# Antibody variants against a Helicobacter RelE family toxin

The surface covered by this antibody Fv was mostly helical, with an adjoining patch of strands, and it mixed hydrophobic side chains with charged and polar ones. It belonged to a RelE family toxin from a Helicobacter type II toxin-antitoxin system. Nothing was measured in a lab: the structures were predicted, and each effect was judged by how the model rated the interface.

Target sequence: MSLGYKILINPKAKKQLQKLDFSLCQRIAKLFDTLQTIGNPRNKGKPLVANLAGFWRYRVGDWRIICEIVDSSNCIYVIDIRHRSEVYK

Starting Fv: VH: EVQLVQSGAEVKKPGASVKVSCKASGYTLTDFKIHWVRQAPGQGLEWIGGINPYQGRTFYRRKFQGRVTMTADTSTSTVYMELSSLRSEDTAVYYCARRASPFISGFAYWGQGTLVTVSS VL: DVQVTQSPSSLSASVGDRVTITCRSSQSIDSRYLSQGLSWYLHKPGKAPQLLIYEVSNRASGVPDRFSGSGSGTDFTLTISSLQPEDFATYYCQQEDWFSSTFGQGTKVEIK

Numbering runs sequentially along each chain and follows no antibody scheme. Binder residues are marked heavy or light.

In the starting model, the heavy chain lay along the target helix containing F22 to T37. Light CDR1 met the target strand at I7 to I9, light CDR2 reached target K14, and light CDR3 sat over target A29 to T37. Each variant was made from the best design up to that point, called the parent sequence, and compared with it.

## 1. Light E55I

Light E55I was predicted to bind far worse. The CDR2 glutamate had formed a salt bridge with target K14, and with isoleucine the complex could not be modelled reliably. Taking away the lysine's charge partner was the likely cause, and light E55 stayed.

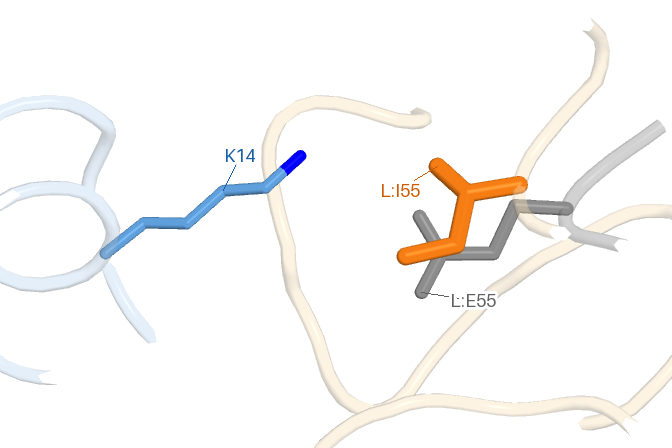
Light E55I beside target K14, with the old side chain in gray, the new one in orange and the target residue in blue. In every panel, a dashed line is a polar contact in that particular model; the discussion ignores those that don't recur across predictions.

## 2. Heavy Q55K

With heavy Q55K, computed binding went down. The CDR2 glutamine had only grazed target K30, and the lysine variant had no dependable placement on the target. Repulsion between neighboring lysines was a plausible reason. The parent sequence was kept.

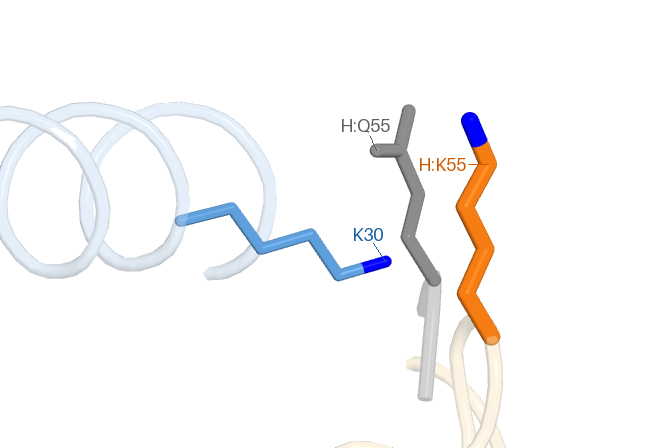
Heavy Q55K next to target K30.

## 3. Heavy F103M

Heavy F103M made the modelled interaction much weaker and was dropped. The CDR3 phenylalanine had rested in a hydrophobic pocket formed by target L17, C25, A29 and F32. With methionine, the model found no convincing arrangement. Although also hydrophobic, its flexible chain probably could not fill the space as a flat, rigid ring did.

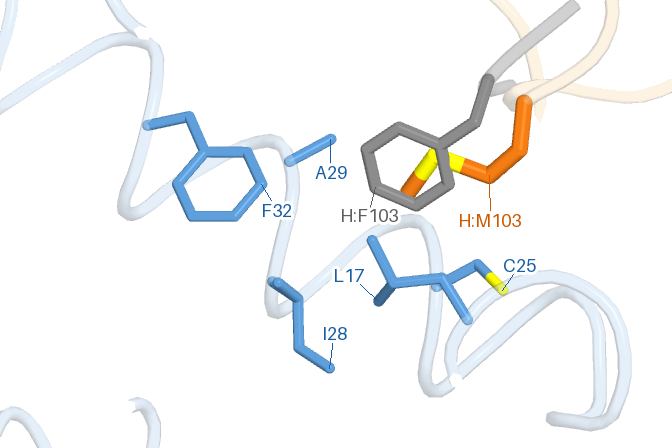
Heavy F103M among target L17, C25, I28, A29 and F32.

## 4. Light F99S

Light F99S was predicted to strengthen binding. The CDR3 phenylalanine had lain against target Q36 and T37, whereas serine hydrogen bonded to target Q36. A small hydroxyl may have suited this polar spot better than a ring.

Elsewhere, backbone hydrogen bonds appeared between heavy F103 and target Q18, and between light Q36 and target K14. Light W98 traded its contact with target Q36 for one with target I7. This variant became the parent sequence.

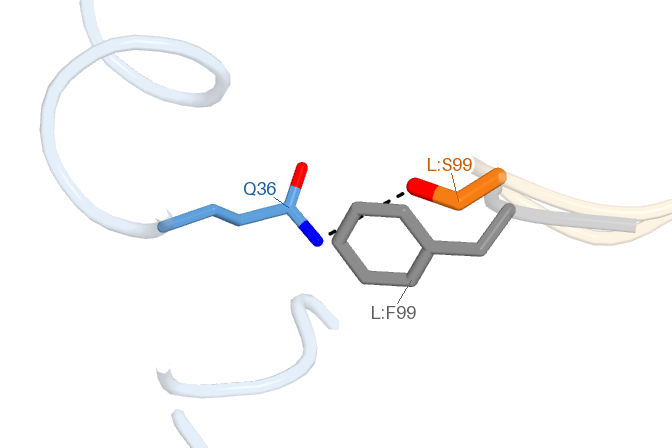
Light F99S near target Q36, with the old binder laid onto the new pose.

## 5. Light Q36Y + W98R + S99F

The combination light Q36Y + W98R + S99F was far inferior by the score. Light W98 had nestled against target I7, A29 and F32 and hydrogen bonded to target D33. In a shifted pose, the arginine bonded to the backbone of target G4 and Y5 instead.

Light Y36 lacked the earlier backbone bond to target K14 and only brushed target K6. Light F99 gave up the serine's bond to target Q36 and scarcely reached target L3. Losing the tryptophan may well have mattered, but no replacement was isolated here, and none was kept.

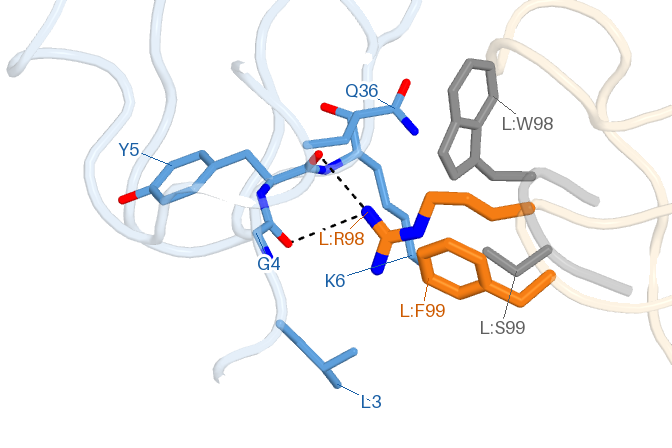
Light W98R + S99F with target L3, G4, Y5, K6 and Q36, the old binder superimposed on the new pose.

## 6. Light L34P

Light L34P left computed binding about level. In the parent sequence this CDR1 leucine only skimmed target I9, and proline made no lasting contact, so there was probably little to lose. Heavy Q55 gained hydrogen bonds to target T34 and the backbone of target K30, and light D30 gained one to target Y77, with no net benefit. The proline was not carried forward.

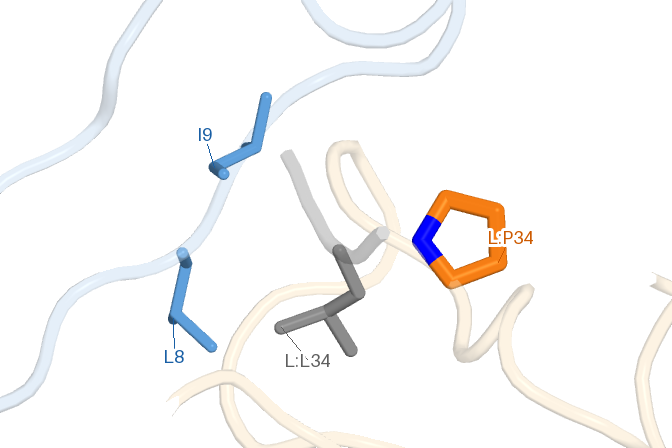
Light L34P alongside target L8 and I9.

## 7. Heavy R57F + light R32N + light L34Y

With heavy R57F + light R32N + light L34Y, the modelled interaction got stronger. Heavy R57 had leaned on target T37, and the phenylalanine covered target D33 as well. Light Y34 settled against target L8, replacing the leucine's faint contact with target I9. Light N32, like the arginine, stayed at the fringe of target N10 and P11, while heavy Q55 gained a hydrogen bond to target T34.

Extra aromatic packing or less positive charge near a lysine-rich target could have helped, but the contributions could not be separated. All three entered the parent sequence.

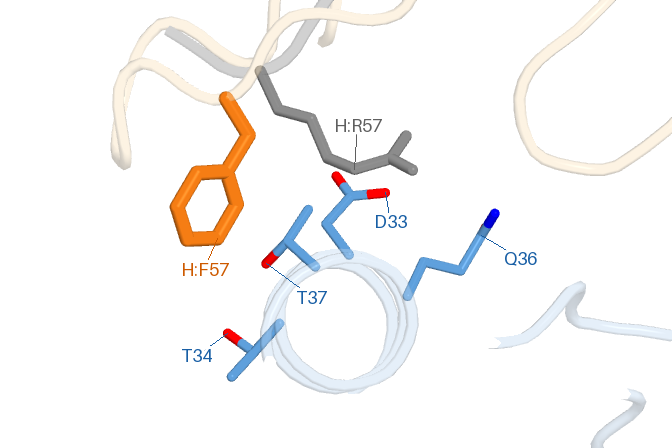
Heavy R57F with target D33, T34, Q36 and T37.

## 8. Light Y33F

Light Y33F was predicted to weaken binding sharply. The CDR1 tyrosine had sat against target Y77, but the phenylalanine lay on target K6 and L8 in an altered pose. New backbone bonds joined light CDR1 to target I7, I9 and K14, while heavy F103 and I104 lost their contacts with target Q18 and light Y34 left target L8.

Only a hydroxyl had been removed, so it may have helped position the loop, though the contacts did not show how. The tyrosine stayed.

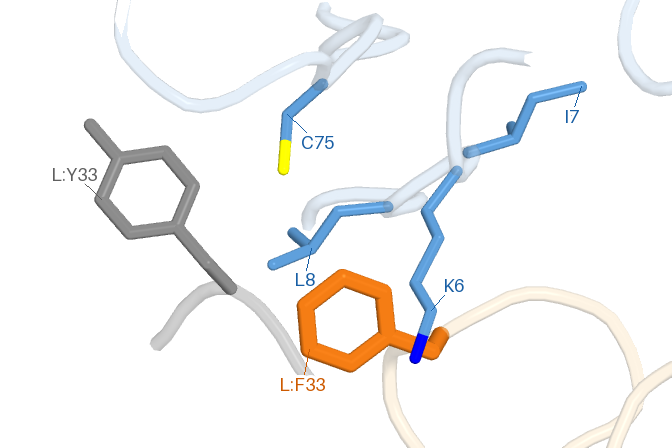
Light Y33F with target K6, I7, L8 and C75, the old binder overlaid on the new pose.

## 9. Heavy K33Y

After heavy K33Y, computed binding fell steeply. The CDR1 lysine had formed a salt bridge with target D33, and the tyrosine variant gave no trustworthy complex. A bulky neutral ring presumably could not stand in for that charge pair, and the lysine was retained.

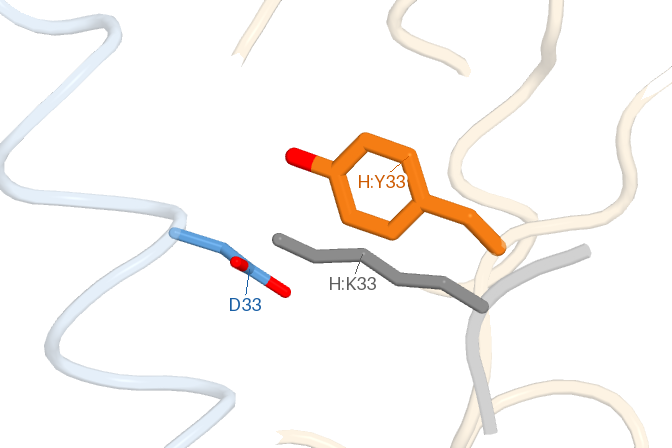
Heavy K33Y opposite target D33.

## 10. Heavy Q55H

Heavy Q55H was inferior by the score. Glutamine had lain against target K30 and hydrogen bonded to its backbone and to target T34. Histidine still touched target K30, but exchanged those bonds for packing and a hydrogen bond at target D33. The flexible, neutral amide seemed to fit this site better than either histidine or lysine, and it stayed.

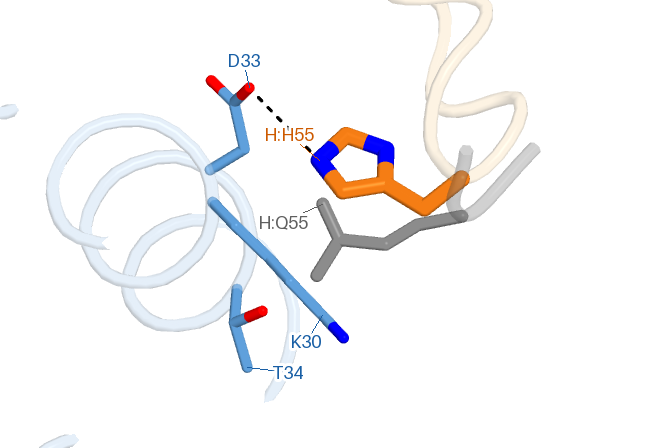
Heavy Q55H beside target K30, D33 and T34.

## 11. Light N32E

Light N32E was predicted to bind better and joined the parent sequence. Both side chains made only glancing contact with target N10 and P11, and light Y34 lost its packing against target L8, so the contacts did not explain the gain. Longer-range attraction to the lysines just beyond target P11 was one possibility.

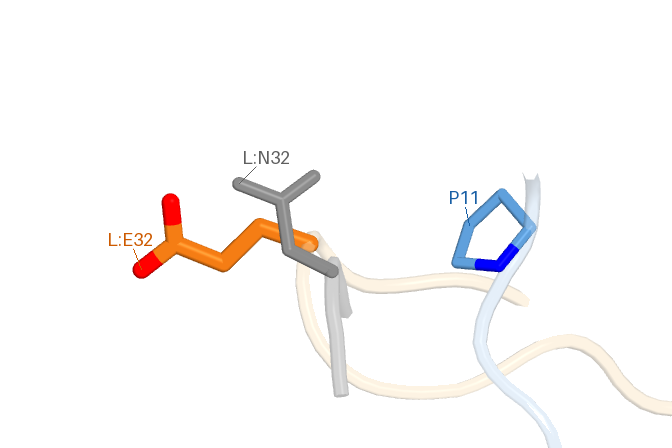
Light N32E near target P11.

## 12. Heavy T30H + F57N + T58Y

Heavy T30H + F57N + T58Y was roughly equivalent by the score. Heavy F57 had covered target D33, T34 and T37, while asparagine kept the D33 and T37 contacts and hydrogen bonded to the latter. Heavy position 30 grazed target K30 either way, and heavy Y58 just reached target T37, where threonine had made no stable contact.

Heavy K33 and light W98 gained packing against target D33, but light S35 lost a hydrogen bond to target K14. Gains and losses may have cancelled, and the parent sequence stood.

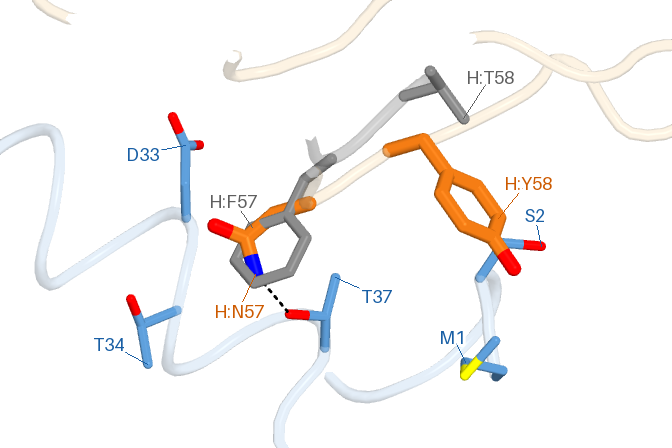
Heavy F57N + T58Y with target M1, S2, D33, T34 and T37.

## 13. Heavy F103L

With heavy F103L, the modelled interaction became far weaker. In the parent sequence, the ring contacted target I9, L17, C25, I28, A29 and F32. Leucine reached only target L17, C25 and A29 and lost the backbone bond to target Q18.

The salt bridge from heavy D31 to target K30 also disappeared, as did the packing of heavy P102 against target A29. Leucine apparently underfilled the pocket and was not kept.

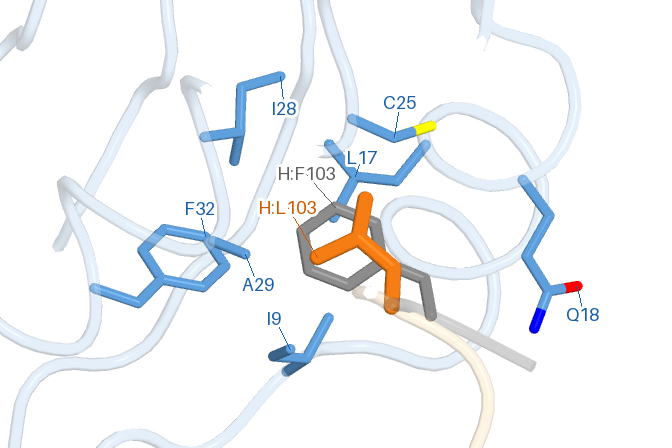
Heavy F103L amid target I9, L17, Q18, C25, I28, A29 and F32.

## 14. Heavy F59K + S101M + F103N

Heavy F59K + S101M + F103N was predicted to bind much worse, and no reliable pose emerged. Heavy F59 had made no consistent target contact, and heavy S101 had only brushed target F22. Putting polar asparagine into the hydrophobic pocket was therefore the leading suspect, although the other replacements could have contributed. All were discarded.

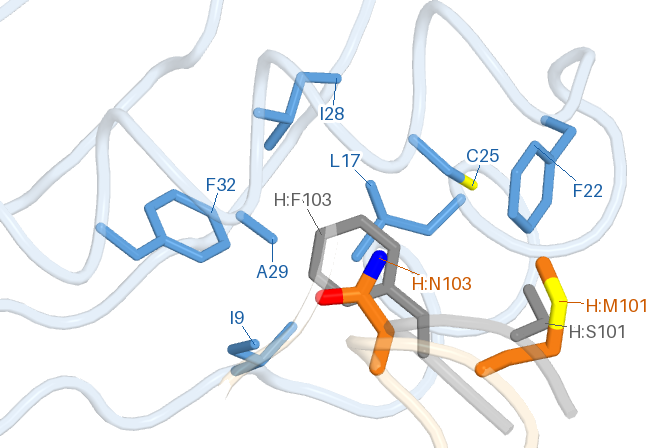
Heavy S101M + F103N with target I9, L17, F22, C25, I28, A29 and F32.

## 15. Heavy F59T + F103P + I104Y

Heavy F59T + F103P + I104Y sent computed binding far down, and the Fv could not be placed with confidence. The pocket-filling ring was gone, along with heavy I104, which had rested on target Q18. Heavy F59 had no regular contact to lose. Proline might also have distorted CDR3, but the effects could not be told apart. The parent sequence was unchanged.

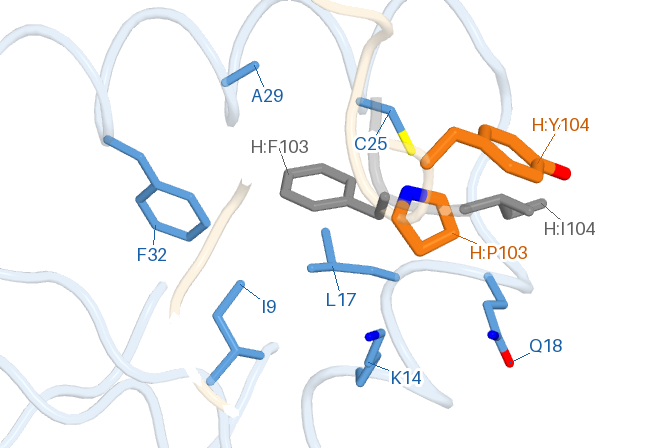
Heavy F103P + I104Y with target I9, K14, L17, Q18, C25, A29 and F32.

## 16. Heavy F103Y

Heavy F103Y was predicted to weaken binding greatly. Tyrosine kept most of the pocket contacts and hydrogen bonded to the backbone of target C25 and A29, but lost target I28 and the backbone bond to target Q18. Heavy D31 also lost its salt bridge with target K30.

The new bonds probably did not repay the cost of crowding a hydroxyl into a hydrophobic site. Phenylalanine remained.

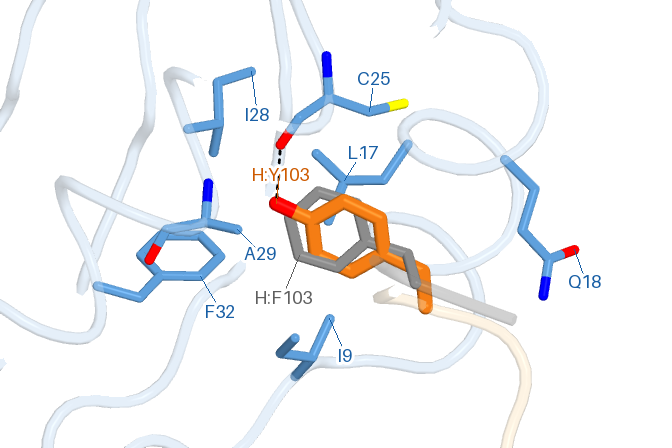
Heavy F103Y among target I9, L17, Q18, C25, I28, A29 and F32.

## 17. Heavy D31M + Y54K + S101A

Heavy D31M + Y54K + S101A left the modelled interaction essentially unchanged. Heavy M31 gave up the salt bridge with target K30, stayed against target Q26 and added contact with target F22. Heavy K54 lay along target K30 as the tyrosine had, and heavy A101 lost the serine's slight touch on target F22.

Heavy Q55 gained contacts with target K30, while heavy P102 came away from target Q26 and A29. These exchanges may have balanced out, and the variant was not adopted.

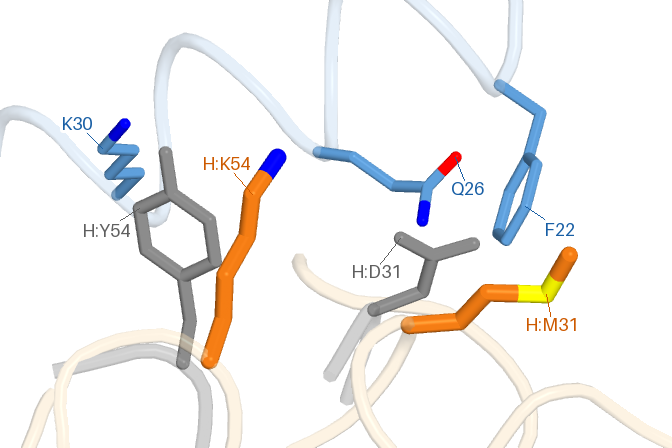
Heavy D31M + Y54K beside target F22, Q26 and K30.

## The best design and what the target wants

The best design was variant 11, which was predicted to bind far better than the start. It carried heavy R57F, light R32E (by way of asparagine), light L34Y and light F99S.

Final Fv: VH: EVQLVQSGAEVKKPGASVKVSCKASGYTLTDFKIHWVRQAPGQGLEWIGGINPYQGFTFYRRKFQGRVTMTADTSTSTVYMELSSLRSEDTAVYYCARRASPFISGFAYWGQGTLVTVSS VL: DVQVTQSPSSLSASVGDRVTITCRSSQSIDSEYYSQGLSWYLHKPGKAPQLLIYEVSNRASGVPDRFSGSGSGTDFTLTISSLQPEDFATYYCQQEDWSSSTFGQGTKVEIK

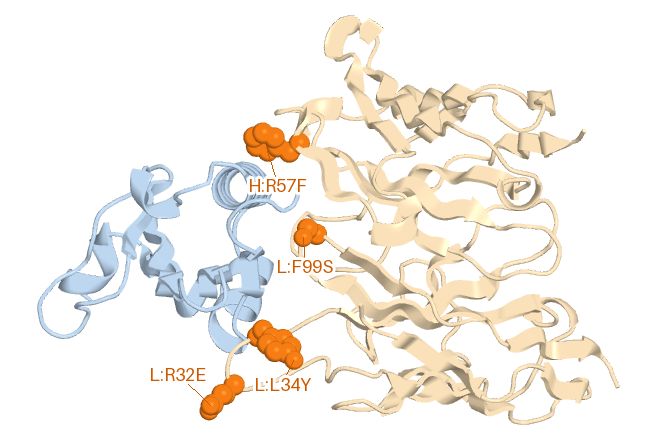
The whole final complex, with the target in pale blue, the binder in pale orange and the side chains that differ from the start as orange spheres.

The best design's confidently modelled interface centered on heavy F103, in the pocket lined by target I9, L17, C25, I28, A29 and F32. The predictions favored phenylalanine specifically, since methionine, leucine and tyrosine each cost a great deal. Light W98 covered the adjoining hydrophobic surface and bonded to target D33, though it was never replaced alone.

Around that core, the predictions favored complementary charges, with lysine at heavy 33 facing target D33 and glutamate at light 55 facing target K14. They also favored glutamine at heavy 55, tyrosine at light 33, a small polar serine at light 99 and glutamate over asparagine at light 32. Light 34 appeared more tolerant, as did heavy 31, 54 and 57 within combined replacements.

By these predictions, a design should avoid changing the size or polarity of the pocket ring, removing the charge partners of target D33 and K14, or placing lysine at heavy 55. It should also avoid treating phenylalanine and tyrosine as interchangeable at heavy 103 or light 33.